Mutations in a minibinder against bacterial purine-nucleoside phosphorylase

The target was a bacterial purine-nucleoside phosphorylase with the sequence: MEKEPVLVSACLLGLPCRYDGQGKTYEGVGELMRECALIPMCPEQLGGLPTPRPPAERQGDRVVTETGTDVTEPYGRGAKGALRLAELYGCRLALLKEKSPSCGCGRVYDGTFSRTLTEGNGLTAETLLCQGVEVFGESRLRELTERIRERKKERSEG

The starting minibinder had the sequence: GEEEEELEEFFEESLDRMESWLEEAIRRAKGSPSEEDREFIRALARQLRDMRRLFREWKRRRRRRRR

All structures and effects on binding described here were computed, and none was measured in a laboratory.

The first candidate, carrying the binder mutation A43S, was predicted to leave binding unchanged. In the binder's second helix, A43 rested against target L46. Serine kept that contact and added a hydrogen bond to the L46 backbone, which may only have repaid the cost of removing water from the hydroxyl. The starting design remained the template, the best design so far and the basis for the next mutation.

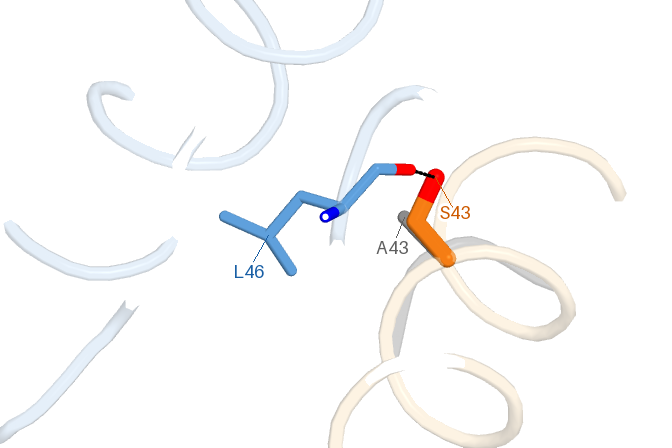
A43S beside target L46, with the old side chain in gray, the new one in orange and the target in blue. Here and below, any dashes link polar atoms that lie close in one sampled model; the text follows the consensus of the predictions, so the two can differ.

For R17Q, predicted affinity was flat. The arginine, in the first helix, had donated a hydrogen bond to the backbone of target L38, whereas glutamine found no lasting partner. That bond appeared dispensable, and the template was kept.

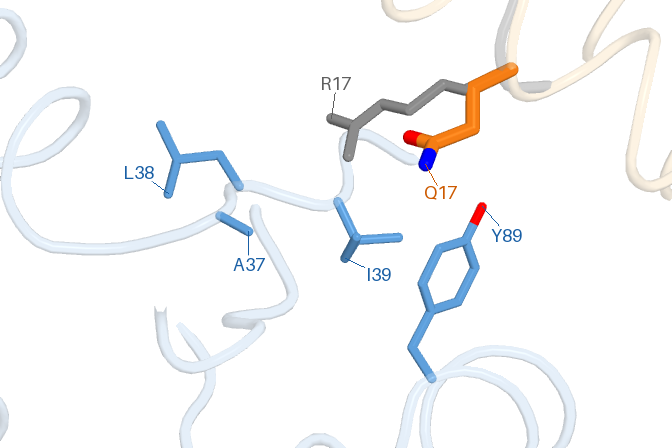
R17Q with target A37, L38, I39 and Y89.

With D37E, modelled binding went up. D37, in the second helix, had formed a salt bridge with target R84, yet the longer glutamate made no persistent contact with the target. Farther along the helix, binder L54 gained a contact with target L15. These changes did not readily explain the improvement. The candidate became the template.

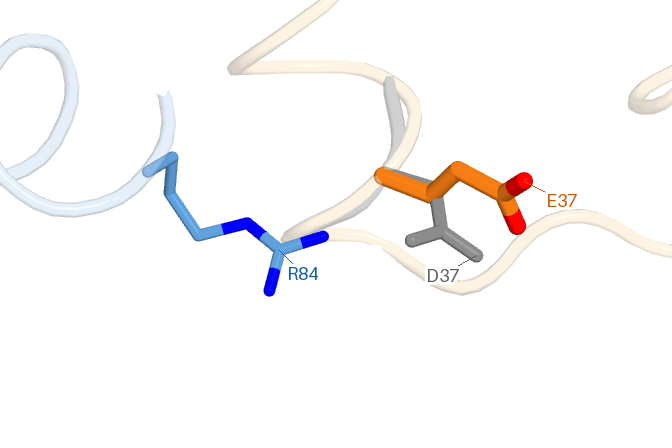
D37E beside target R84.

Binding after F11L was predicted to be reduced. Both side chains lay against target L13 and L15 from the first helix, but the surrounding contacts shifted. Among other changes, binder L7 moved from target T25 to L13, and binder W21 and L54 lost target L88 and L15, respectively. The larger aromatic ring probably filled this hydrophobic patch better, and F11 was retained.

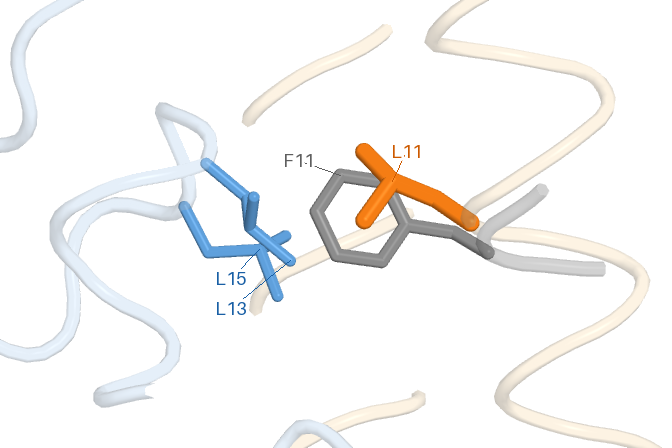
F11L with target L13 and L15.

Introduced into the template, F55Y loosened computed binding. Either ring at this second-helix position only grazed target L15, but binder M51 and L54 both lost their contacts with that leucine, despite gains elsewhere. The added hydroxyl may have disturbed the neighbouring nonpolar packing, and the mutation was dropped.

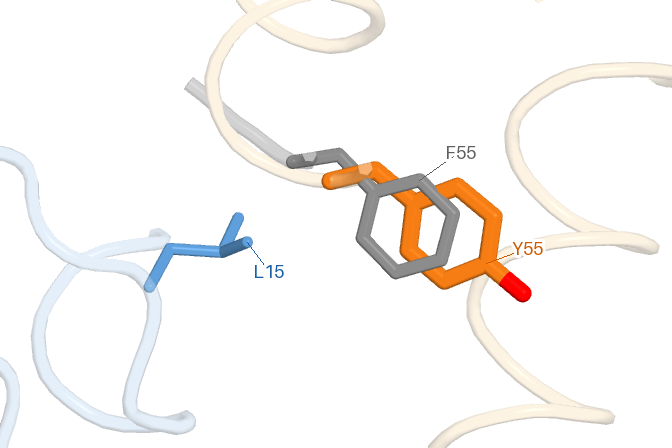
F55Y beside target L15.

M51L was predicted to weaken binding greatly. From the second helix, methionine had reached target L15 and M41, while leucine only brushed target A10, L15, P40 and Q45. Binder L54 also lost target L15 and T51. Leucine is similarly hydrophobic but shorter and branched, so the site seemed to need the reach and flexibility of methionine, which was kept.

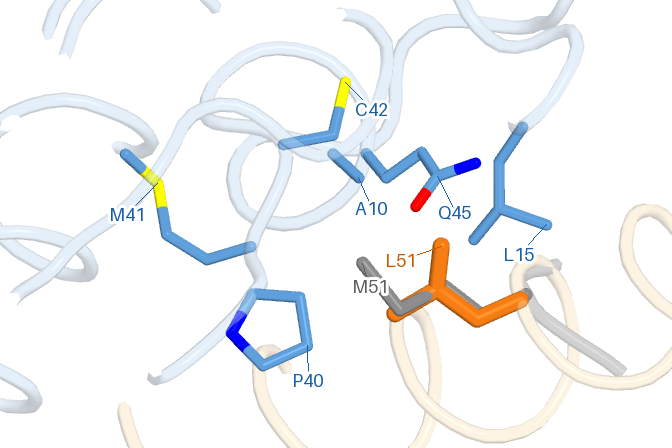
M51L among target A10, L15, P40, M41, C42 and Q45.

For L54Y, predicted affinity fell sharply. The leucine had nestled against the target loop residues L15, P16, C17 and T51. With tyrosine, the binder could not be placed reliably, so no new contacts could be assigned. The ring may have been too large for this space, and the template stood.

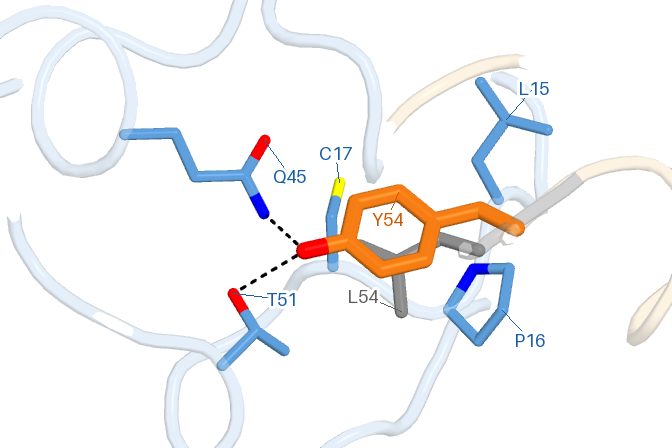
L54Y with target L15, P16, C17, Q45 and T51.

With R28E, modelled binding stayed put. Neither residue at this first-helix position engaged the target consistently, which probably explained why reversing the charge mattered so little. The mutation was not carried forward.

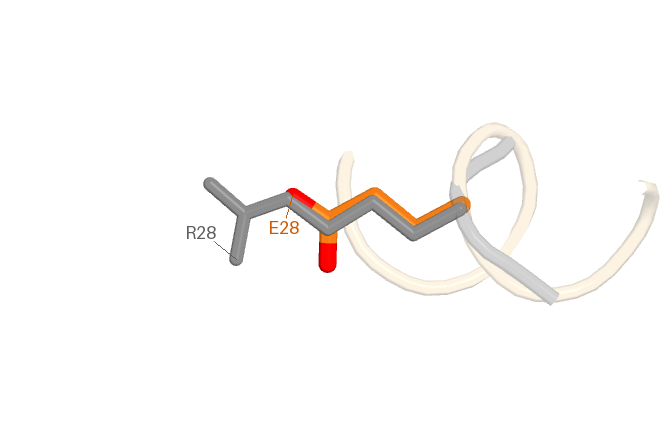
R28E, with no target residue near enough to be drawn.

Binding after F10I was expected to be much reduced. From the first helix, F10 had contacted a hydrophobic cluster of target L13, M33, L38 and P40. The isoleucine candidate had no dependable bound arrangement, suggesting that a smaller, branched side chain could not span this cluster as the ring did. F10 stayed.

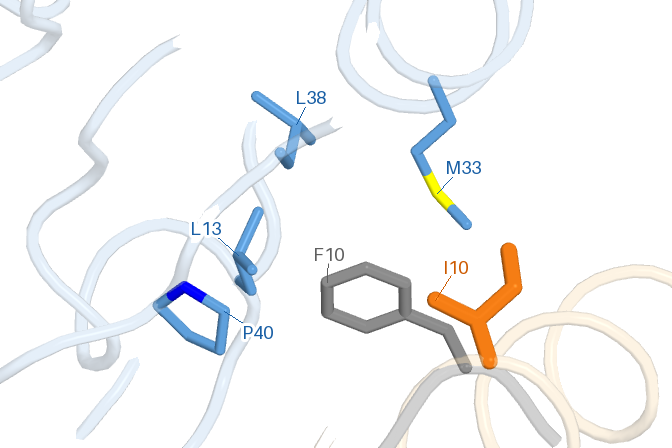
F10I superimposed on the template's pose, with target L13, M33, L38 and P40.

Built into the template, L54D tightened predicted binding. Aspartate kept the leucine's contacts with target L15, P16 and C17, gave up T51 and added a hydrogen bond to target Q45. Binder Q47 also gained a hydrogen bond to Q45, binder W58 reached target L15, and binder M51 shifted from target M41 to P40. A compact polar residue apparently suited this partly polar site. This candidate, carrying D37E and L54D, became the template.

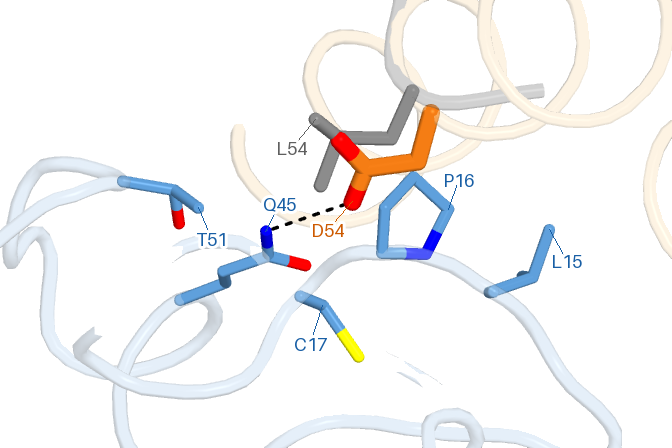
L54D with target L15, P16, C17, Q45 and T51.

D50E was predicted to have no clear effect on binding. Both acids leaned on target Q45 from the second helix, so the extra methylene group brought no new partner. D50 was kept.

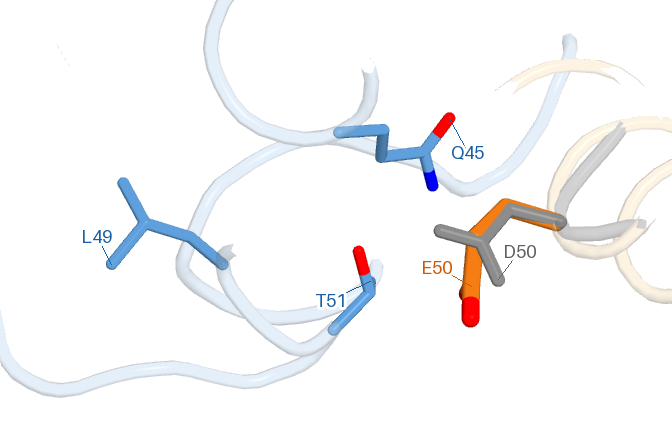
D50E with target Q45, L49 and T51.

For R17M, computed affinity held level. In the current template, the arginine lay against target Y89 and formed a hydrogen bond with it, and methionine preserved only the packing. As with R17Q, a hydrogen bond from this position seemed to contribute little. The template was unchanged.

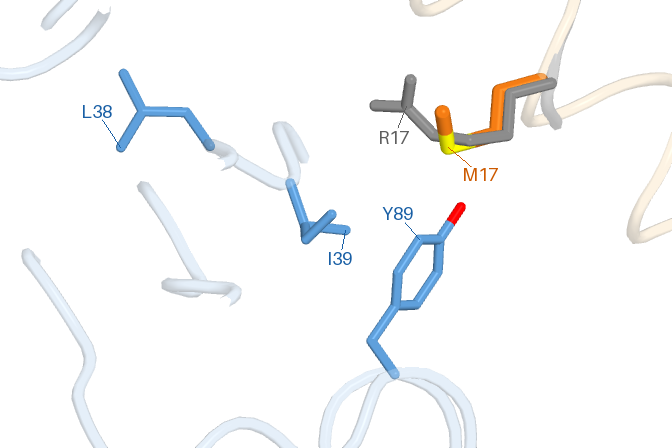
R17M with target L38, I39 and Y89.

With Q47M, modelled binding remained about the same. The glutamine, in the second helix, had touched target M41 and L46 and formed hydrogen bonds to target Q45 and the C42 backbone. Methionine packed against all of these without the bonds, while binder W21 lost target Y89 and binder W58 lost target L15. The local packing, with a new contact between binder M18 and target P40, may have offset the losses. Q47 was retained.

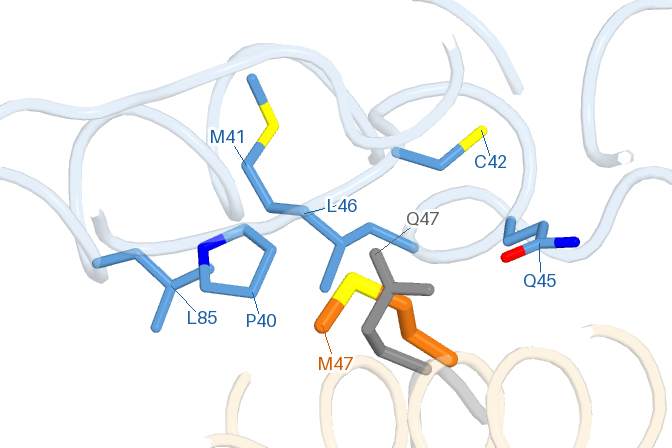
Q47M among target P40, M41, C42, Q45, L46 and L85.

Binding after D54E was predicted to be far weaker. Glutamate kept the charge, the hydrogen bond to target Q45 and the contacts with target P16 and C17, but lost target L15. The contact changes were modest for so large an effect, although the longer chain may have fitted poorly between the target's loops. The mutation was discarded.

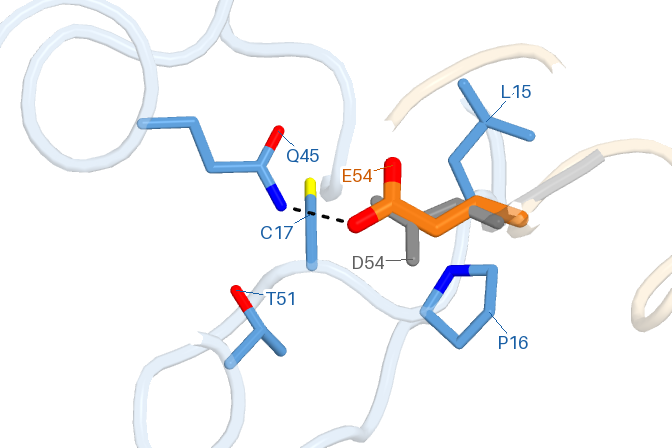
D54E with target L15, P16, C17, Q45 and T51.

Placed in the template, D54Q loosened modelled binding. Glutamine retained the aspartate's partners and added hydrogen bonds to target T51 and the P16 backbone. However, binder Q47 lost its hydrogen bond to target Q45, and binder M51 and W58 lost target P40 and L15, respectively, undoing gains that had accompanied L54D. Together with the tyrosine and glutamate results, this suggested that a compact fit mattered more than additional hydrogen bonds. D54 stayed.

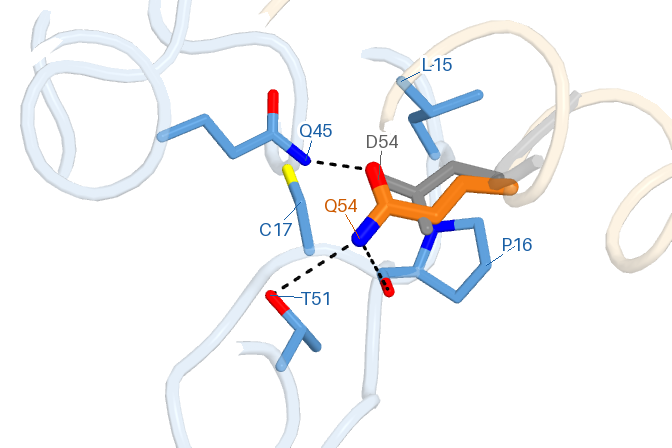
D54Q with target L15, P16, C17, Q45 and T51.

E36D was predicted to leave binding as it was. Either acid at this second-helix position only skimmed target R84, so shortening the side chain probably had little to disrupt. The mutation was not adopted.

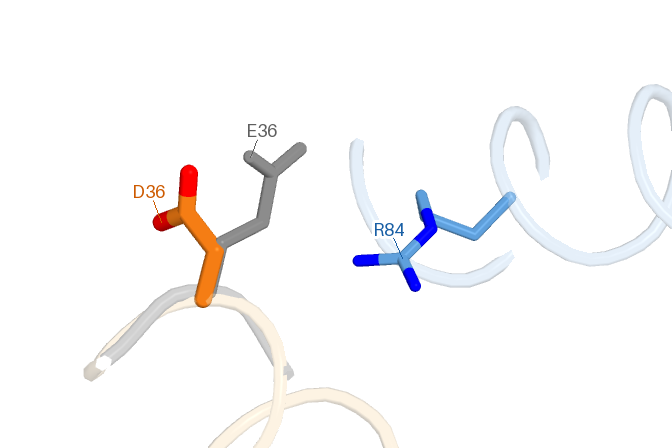
E36D beside target R84.

For E3D, predicted affinity was again flat. Near the start of the first helix, glutamate had touched target G30 and formed a hydrogen bond with its backbone, whereas the shorter aspartate held no stable contact. This peripheral interaction appeared to add little, and the template was kept.

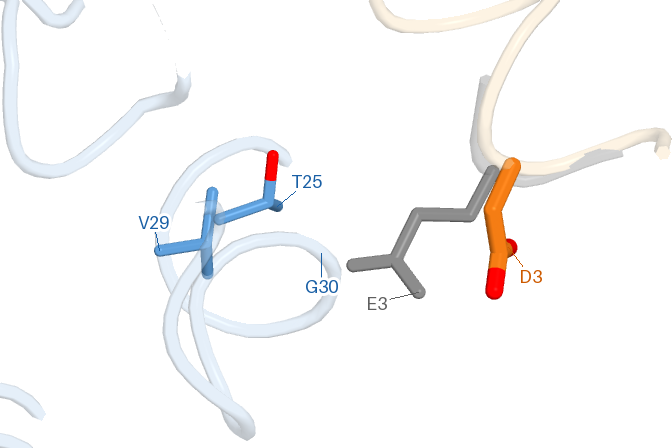
E3D with target T25, V29 and G30.

The best design overall carried D37E and L54D, had a confidently modelled interface and was predicted to bind far better than the starting design. Its sequence was: GEEEEELEEFFEESLDRMESWLEEAIRRAKGSPSEEEREFIRALARQLRDMRRDFREWKRRRRRRRR

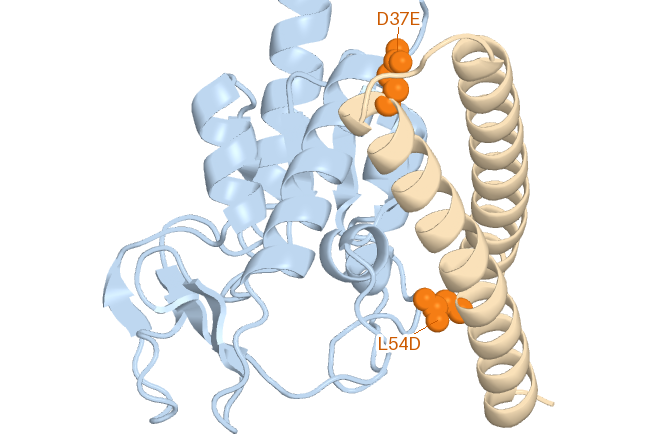
The final complex, with the target in pale blue, the binder in pale orange and the side chains from D37E and L54D as orange spheres.

Taken together, the predictions favored a binder that covered the target's hydrophobic surface with side chains of particular shapes. In the first helix, they preferred phenylalanine at position 10, against target L13, M33, L38 and P40, and at position 11, against target L13 and L15. In the second, they preferred a flexible methionine at 51, against target L15 and P40, and a short aspartate at 54, which lay along the target loop from L15 to C17 while bonding to Q45. Glutamate was favored over aspartate at binder position 37, for reasons the contacts left unclear. Binder W21 and F40 covered the target helix around L88, although neither was varied.

The predictions argued against smaller aliphatic residues at binder positions 10 and 11, leucine at 51, tyrosine at 55, and longer or bulkier residues at 54. The substitutions tried at 3, 17, 28, 36, 43, 47 and 50 were tolerated without benefit, even when they made or broke a hydrogen bond. For this target, the size and shape of a side chain appeared a better guide to predicted binding than the number of its polar contacts.